The surface covered by this antibody Fv lies on an ascorbate-specific PTS system EIIA component from the Terrabacteria group. It takes in the end of a helix and the loops beside it, where acidic and basic side chains sit among small hydrophobic patches. All structures and outcomes described here are computed predictions, and none has been measured.

Target sequence: MEEIIAEDGIQVGCTADSWEEAIRIAAQPLRARDSIEPSYVQRMIDAVNTLGPYIVMMPGLAMAHAAPGSDVLVSDLSLAKFDRPVDFGSDKGPVEIVMCLACKDREAHIARLSRIAEKLMDDSFLGRMLACTTTTGLYELING

Starting design: VH: EVTLKESGPALVKPTQTLTLTCTFSGFSSSSSVMNIGWIRQPPGKALEWLANIRRADRKVYNPSLKNRLTISKDTSKNQVVLTMTNMDPVDTATYYCARKQMLPMPVWGQGTMVTVSS VL: DIQMTQSPSSLSASVGDRVTITCLASEDIHKELAWYQQKPGKAPKLLIYAASKLKSGVPSRFSGSGSGTDYTLTISSLQPEDFATYYCQQYVDYPLTFGGGTKVEIK

Co-folded model of the target and the binder:
């Protein structure tokens, strides 16, 4: 199976003073790999401002994304683990994990999203991610 | 271990087309993480960005020079090629290629001086 | 397009001096700013990225700071090898743009 997230797409020990900064940090590996334009990062932020914090998928985890567009060069996925909770203003509370999803079209992310969703159905999985302190450990947990 | 080397003519006459080649090593031109650009510097003047060729063959150009520039890659030779049409003495500069990685440009070629004169 | 205004354009300093160079962006660049050092006849060398992070091998006397539109490069105690031209560059969006440069000369 293809890996869900590449190791260089994973960050630990992140800190952010706002949810906007947290999205920018989470998107940084996609920017570095040239998977997305800067405008895609702004579109993710704009979506939260317009629609509210719908990207908070569960307590402790958000999945930042925007509609497919020409500012996505290659479909890709990243994850940032924060040392302190980041407040998005969601009824589900603050998050320590921010994932960033970019898709060239509406169907490109379905397989990866299904695989991560299956792992998240295990009630203990988020807790195990939060316990990881290294990118390698988190990579192995996510892709194992 | 990434290295870049520029090659091309040292002298070009006005109105001619300049073709510069950036030969790289330490990664493949078919790599999913490819972002190589060209920057020039007239003698004693500031750096000016020209163009980048990016992942998925996406190309971006300096808007003030867009109609004169073409950037491409030759996957068989690990090369990026810049073409600049209608050269003029004001285009006399050192031309660098550089790899954009982790967002800034940590790796630059040595540069190649191009003089445009009769 | 994002314009980068760098100041001063030149300065004279002595070995041991503290040197400060500023870079102003025409809009928020979210710390996506690099500093380069260039010696005559050489390619630019990356010193600092992400506004404040030193590239591996760069001496700790170099530091960067700033946020939003205002950024600063500081050399805490100037050494003979630091006489060079320094450039800032934003990499938040295309077209990539550089500051005009600051030439640091020996006094």
């Amino acid at each position: 199976m293809e890996e869900i997230i590449a190791e260089d797409g994973i960050q630990v020990g992140c800190t952010a003073d706002s949810w906007e900064e947290a999205i920018r940090i989470a998107a940084q590996p996609l920017r570095a790999r040239d998977s997305i334009e800067p405008s895609y990062v702004q579109r993710m932020i704009d979506a939260v401002n317009t629609l509210g914090p719908y990207i908070v998928m569960m307590p402790g985890l958000a999945m930042a994304h925007a509609a497919p567009g020409s500012d996505v060069l290659v479909s890709d996925l990243s994850l940032a683990k924060f040392d302190r909770p980041v407040d998005f203003g969601s009824d589900k509370g603050p998050v320590e994990i921010v994932m960033c999803l970019a898709c060239k079209d509406r169907e490109a992310h379905i397989a990866r999203l299904s695989r991560i969703a299956e792992k998240l159905m295990d009630d203990s999985f988020l807790g195990r991610m939060l316990a990881c302190t290294t990118t390698t450990g988190l990579y192995e947990l996510i892709n194992g | 271990e990434v290295t870049l080397k520029e090659s091309g003519p040292a002298l070009v006459k006005p109105t001619q087309t300049l073709t510069l080649t950036c030969t790289f090593s330490g990664f493949s031109s078919s790599s999913s993480v490819m972002n190589i650009g060209w920057i020039r510097q007239p003698p004693g003047k500031a750096l000016e960005w020209l163009a980048n060729i990016r992942r998925a063959d996406r190309k971006v150009y300096n808007p003030s020079l867009k109609n004169r520039l073409t950037i491409s890659k030759d996957t068989s030779k690990n090369q990026v090629v810049l073409t600049m049409t209608n050269m003029d003495p004001v285009d006399t500069a050192t031309y660098y290629c550089a790899r954009k990685q982790m967002l800034p440009m940590p790796v630059w070629g040595q540069g190649t001086m191009v003089t445009v004169s009769s | 397009d994002i314009q980068m205004t760098q100041s001063p354009s030149s300065l004279s300093a002595s070995v041991g001096d503290r040197v400060t160079i500023t870079c102003l962006a025409s809009e928020d660049i979210h710390k996506e700013l690099a500093w380069y050092q260039q010696k005559p006849g050489k390619a630019p060398k990356l010193l600092i990225y992400a506004a404040s992070k030193l590239k591996s091998g760069v001496p700790s006397r170099f530091s960067g700071s700033g946020s939003g539109t205002d950024y600063t490069l500081t050399i805490s105690s100037l050494q003979p090898e630091d006489f060079a031209t320094y450039y800032c560059q934003q990499y938040v969006d295309y077209p990539l743009t550089f500051g005009g440069g600051t030439k640091v000369e020996i006094k």

Numbering is sequential along each chain and follows no antibody scheme. Binder residues are marked VH or VL, and unmarked residues belong to the target.

In the starting design, VH Arg54, VH Arg55 and VH Arg58 of CDR-H2 face the loops that carry Asp34, Glu37, Leu73 and Val74. CDR-L1 and CDR-L3 meet the helical residues Arg24, Arg31 and Pro38. Each round is made from, and compared with, the best design so far, called the reference.

Round 1 makes the replacement VL Val92Phe, which is predicted to improve binding. This CDR-L3 position hydrogen-bonds to Arg31 through its backbone, and the bond survives the change of side chain. The phenyl ring also rests against Pro38. Aromatic rings pair well with proline, so the added nonpolar contact is the likely source of the gain. The variant becomes the reference.

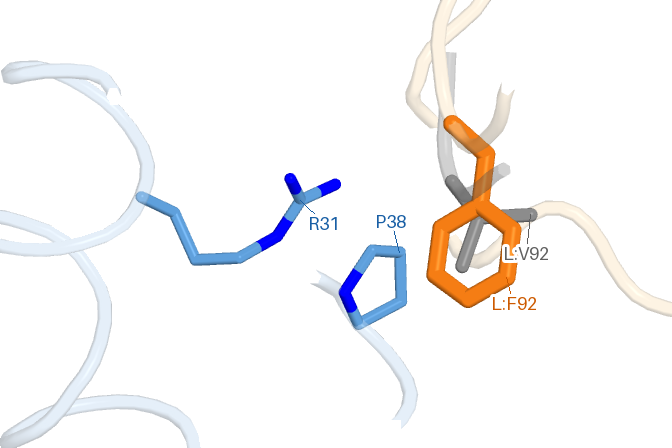
VL Val92Phe is shown with the old side chain in gray, the new one in orange, and target Arg31 and Pro38 in blue. Throughout, dashed lines are the polar contacts of just the one model drawn; the text follows the consensus of the predictions, so the two can differ.

Round 2 combines VH Ser32Trp + VH Arg58Asn, and the pair is predicted to impair binding. Neither serine nor tryptophan at VH position 32, in CDR-H1, holds a steady contact with the target. VH Arg58 lies against Leu73 and hydrogen-bonds to the backbone of Ser70, whereas the shorter asparagine keeps only the Leu73 contact. Lost reach is a plausible cause, although the effects of the two replacements cannot be separated. Neither is kept.

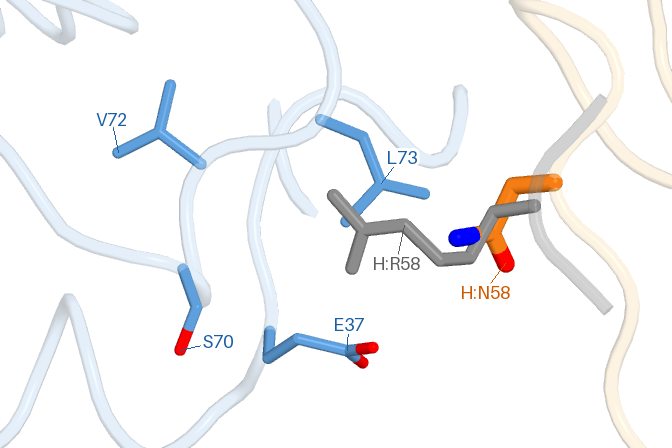
VH Arg58Asn is shown with target Glu37, Ser70, Val72 and Leu73.

In round 3, VH Arg55Trp is predicted to impair binding severely. Despite lying near the like charge of Arg33, the arginine hydrogen-bonds to that residue's backbone and to Ser35, and it fits against Asp34 and Val74. With tryptophan, the Fv cannot be placed reliably on the target. A rigid indole probably cannot reproduce the bonds of a flexible side chain with several donors, and the arginine stays.

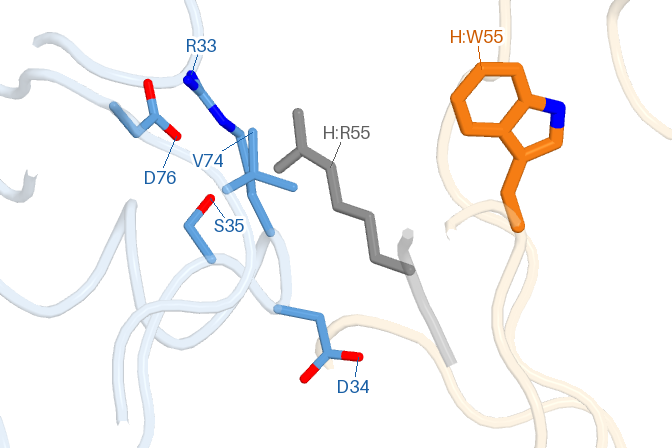
VH Arg55Trp is laid onto the earlier design's pose, beside target Arg33, Asp34, Ser35 and Val74.

Round 4 tests the neighboring replacement VH Ala56Met, and predicted binding is again greatly impaired. This CDR-H2 alanine only grazes Leu73 and Val74, so a longer hydrophobic side chain might seem to suit the spot. The methionine variant, however, yields no dependable model of the complex. There may be too little room for it, and the reference keeps alanine.

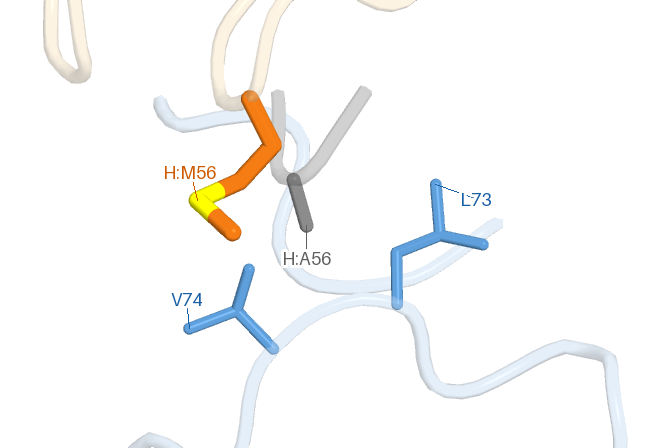
VH Ala56Met appears next to target Leu73 and Val74.

VH Arg55Thr, in round 5, is predicted to impair binding. Threonine sits against Asp34 and hydrogen-bonds to it through both backbone and side chain, but the arginine's contacts with Arg33, Ser35 and Val74 are gone. Bonds to a single residue apparently do not make up for a side chain that spans both loops. The replacement is dropped.

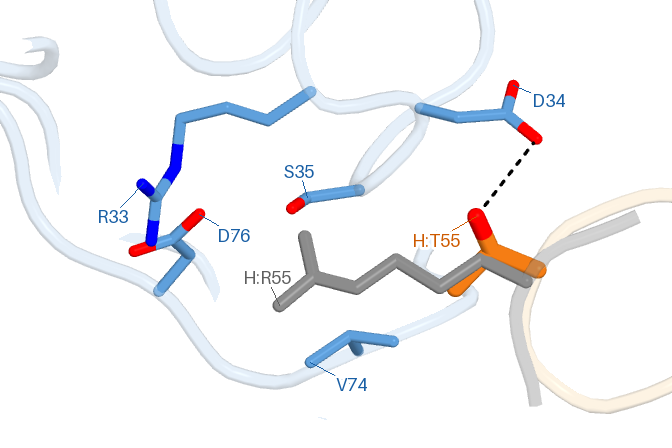
VH Arg55Thr is shown among target Arg33, Asp34, Ser35 and Val74.

Round 6 introduces VH Arg58Gly, with a large predicted impairment of binding. Glycine loses the bond to the Ser70 backbone and scarcely reaches Leu73. The Fv also shifts on the target. VH Arg54 loses its salt bridge to Asp34, and VL Asp93 no longer lies near the like charge of Glu37. These wider changes suggest that VH Arg58 helps set the orientation of the binder, and it is retained.

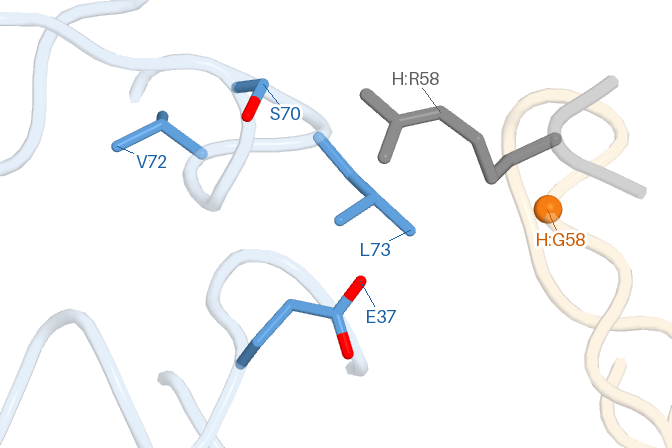
VH Arg58Gly is drawn with target Glu37, Ser70, Val72 and Leu73.

Round 7 moves to CDR-H3, where VH Gln101Leu is predicted to impair binding. Glutamine only brushes Ala32, and leucine makes no lasting contact. So small a difference does not explain the result. The reference is unchanged.

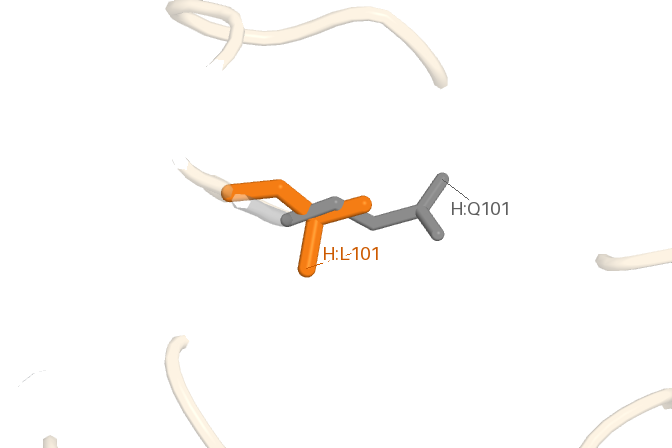
VH Gln101Leu is shown with no target residue close enough to be drawn.

With VH Asn35His in round 8, predicted binding stays about the same. The CDR-H1 asparagine hydrogen-bonds to Asp34, which histidine hardly touches. Meanwhile, in CDR-H3, VH Lys100 gains a hydrogen bond to the Ala32 backbone and VH Met102 settles against Arg33. The loss and the gains may cancel, and the replacement is not carried forward.

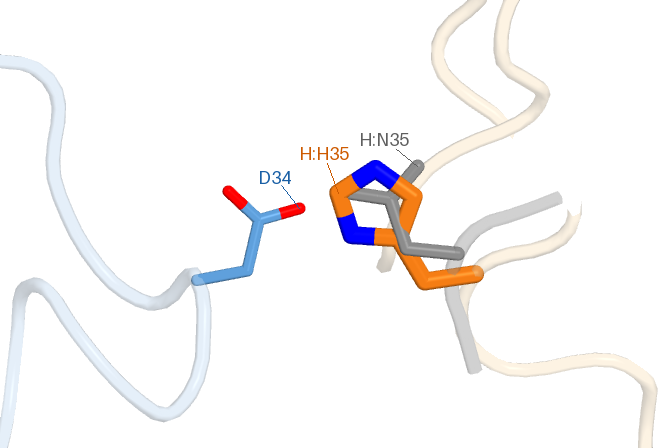
VH Asn35His appears beside target Asp34.

Round 9 tests VH Arg55Ser, which is predicted to impair binding sharply. The arginine's contacts with Arg33, Asp34, Ser35 and Val74 give way to a complex too uncertain to interpret. Serine, like threonine, is presumably too short to span the site. Since bulky tryptophan also fares poorly, the position seems to need reach together with suitably placed hydrogen-bond donors. Arginine remains.

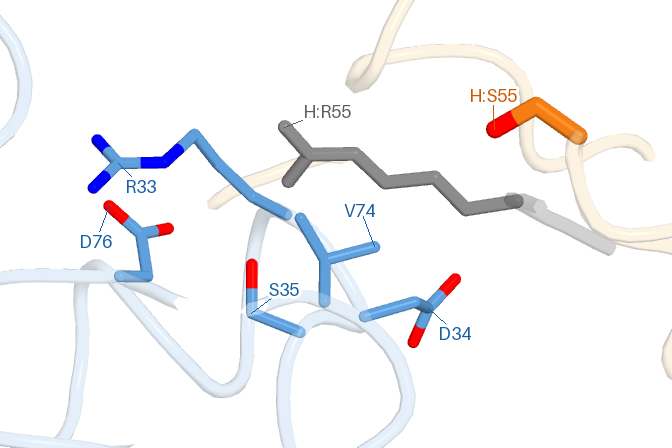
VH Arg55Ser is drawn with target Arg33, Asp34, Ser35 and Val74.

Round 10 pairs VH Gln101Gly + VL Glu32Tyr, and together they are predicted to improve binding. Glycine, like glutamine, has only a marginal contact with Ala32. In CDR-L1, tyrosine trades the glutamate's salt bridge with Arg31 for packing against the same residue, and elsewhere VH Arg55 gains a backbone hydrogen bond to Asp34. An aromatic ring can cover an arginine at a lower desolvation cost than a carboxylate pays, and glycine may let CDR-H3 relax. Either could contribute, but neither replacement is tested alone. Both enter the reference.

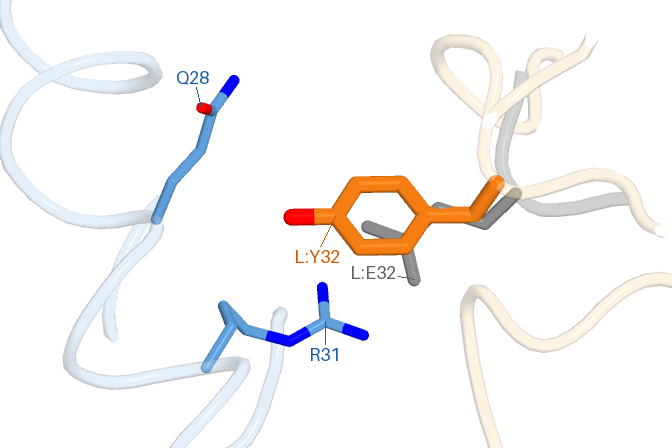
VL Glu32Tyr is shown with target Gln28 and Arg31.

In round 11, VH Arg58Tyr is predicted to impair binding greatly. In the current reference, the arginine forms a salt bridge with Glu37 in addition to its Ser70 and Leu73 contacts. Tyrosine keeps the packing on Leu73 and finds a hydrogen bond to Lys104, while VL Phe92 gains contact with Arg31. These additions seem a poor exchange for the charge pair and the bond to Ser70, and the variant is set aside.

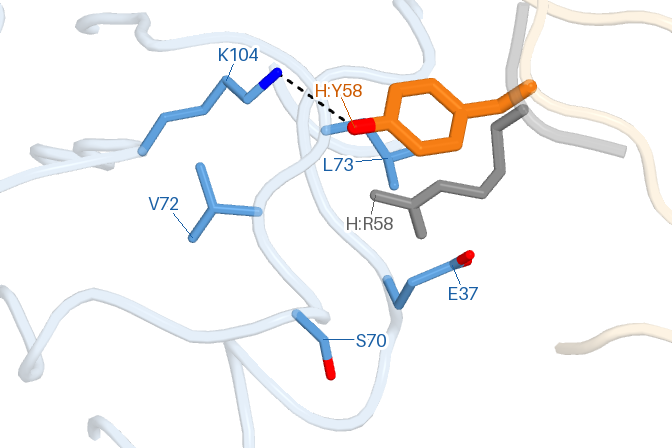
VH Arg58Tyr is shown with target Glu37, Ser70, Leu73 and Lys104.

VH Arg58Phe follows in round 12, and the predicted impairment is likewise large. Phenylalanine can neither pair with Glu37 nor donate a side-chain hydrogen bond to Ser70, and no trustworthy placement of the Fv emerges. Taken with asparagine, glycine and tyrosine, it suggests that covering Leu73 is not enough without the long, charged side chain. The reference keeps arginine.

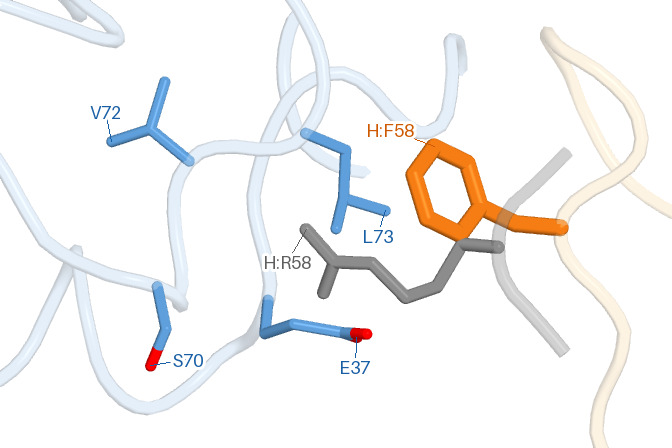
VH Arg58Phe appears with target Glu37, Ser70, Val72 and Leu73.

Round 13 makes the replacement VH Pro106Ser, and binding is predicted to improve. Neither residue at this CDR-H3 position has a steady contact with the target, but VH Lys100 in the same loop gains a hydrogen bond to the Ala32 backbone. The effect is probably indirect, as removing proline's restraint on the backbone may let the loop present the lysine better. The serine is carried forward.

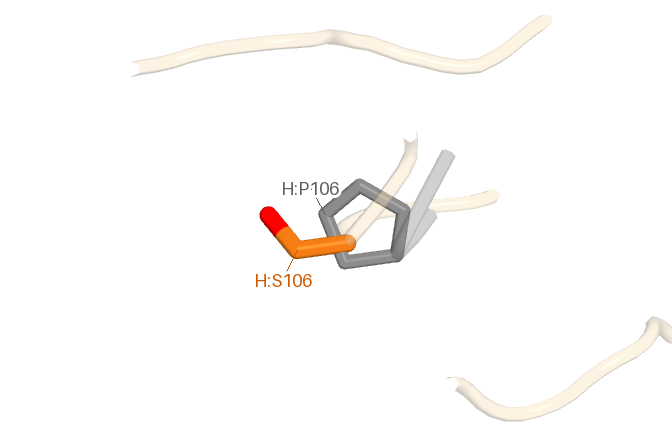
VH Pro106Ser is shown with no target residue near enough to appear.

Round 14 combines VH Arg54Ser + VH Arg55Gly, which is predicted to impair binding severely. VH Arg54 forms salt bridges with Asp34 and Glu37 and lies against Leu73, while VH Arg55 bonds to Ser35 and the Arg33 backbone. Without both side chains, the model finds no convincing arrangement of the complex. Lost charge pairing may matter, but every single replacement tried at VH position 55 is already harmful, so the share of VH Arg54 is unknown. Both arginines stay.

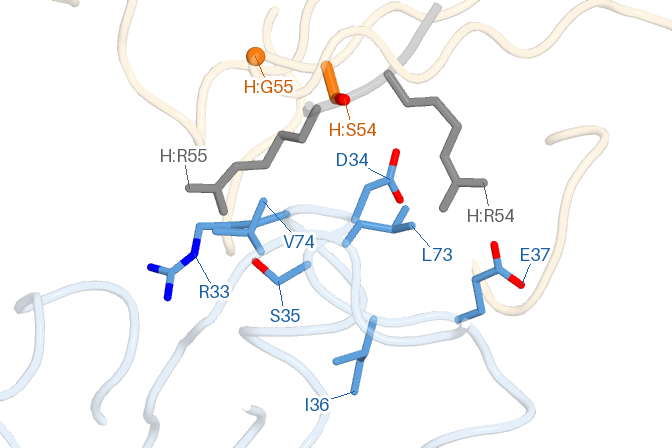
VH Arg54Ser + VH Arg55Gly is shown with target Arg33, Asp34, Ser35, Glu37, Leu73 and Val74.

VH Val33Arg, in round 15, is predicted to impair binding. The CDR-H1 valine rests on the target's Arg33, whereas the new arginine holds no steady contact. Also lost are the salt bridge from VH Arg58 to Glu37, the bond from VH Lys100 to Ala32, and the packing of VH Met102 on Arg33. A long cation facing a target arginine may be repelled and unsettle its neighbors. Valine is retained.

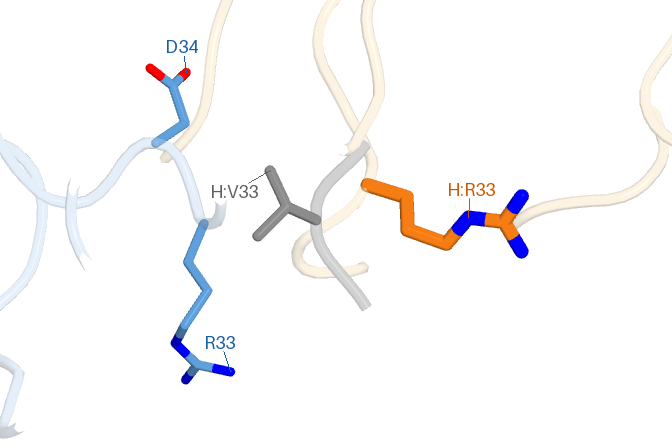
VH Val33Arg is drawn beside target Arg33 and Asp34.

The best design overall is the reference from round 13, which carries VH Gln101Gly + VH Pro106Ser + VL Glu32Tyr + VL Val92Phe. It is predicted to bind far better than the starting design, and its interface is modelled with confidence.

Final design: VH: EVTLKESGPALVKPTQTLTLTCTFSGFSSSSSVMNIGWIRQPPGKALEWLANIRRADRKVYNPSLKNRLTISKDTSKNQVVLTMTNMDPVDTATYYCARKGMLPMSVWGQGTMVTVSS VL: DIQMTQSPSSLSASVGDRVTITCLASEDIHKYLAWYQQKPGKAPKLLIYAASKLKSGVPSRFSGSGSGTDYTLTISSLQPEDFATYYCQQYFDYPLTFGGGTKVEIK

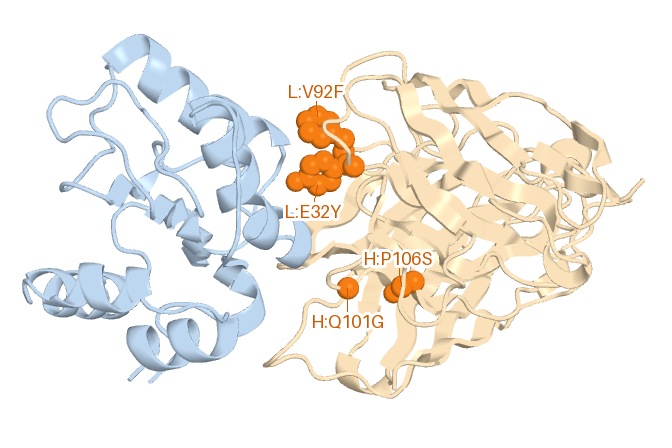
The whole final complex is shown with the target in pale blue, the binder in pale orange, and the side chains that differ from the start as orange spheres.

Against this target, the predictions favor an interface built on the arginines of CDR-H2. VH Arg54 and VH Arg58 answer the acidic patch of Asp34 and Glu37, while VH Arg55 and VH Arg58 reach the target backbone and lie along Val74 and Leu73. On the helical side, they favor aromatic packing, with VL Phe92 on Pro38 and, less certainly because it is tested only alongside VH Gly101, VL Tyr32 on Arg31. Valine suits VH position 33, where it joins VH Met102 against the target's Arg33, and serine is preferred to proline at VH position 106, perhaps because it helps VH Lys100 reach Ala32. VH position 35 accepts asparagine or histidine. The changes the predictions disfavor are short or aromatic side chains at VH positions 55 and 58, methionine in place of the small VH Ala56, leucine at VH position 101, and arginine at VH position 33.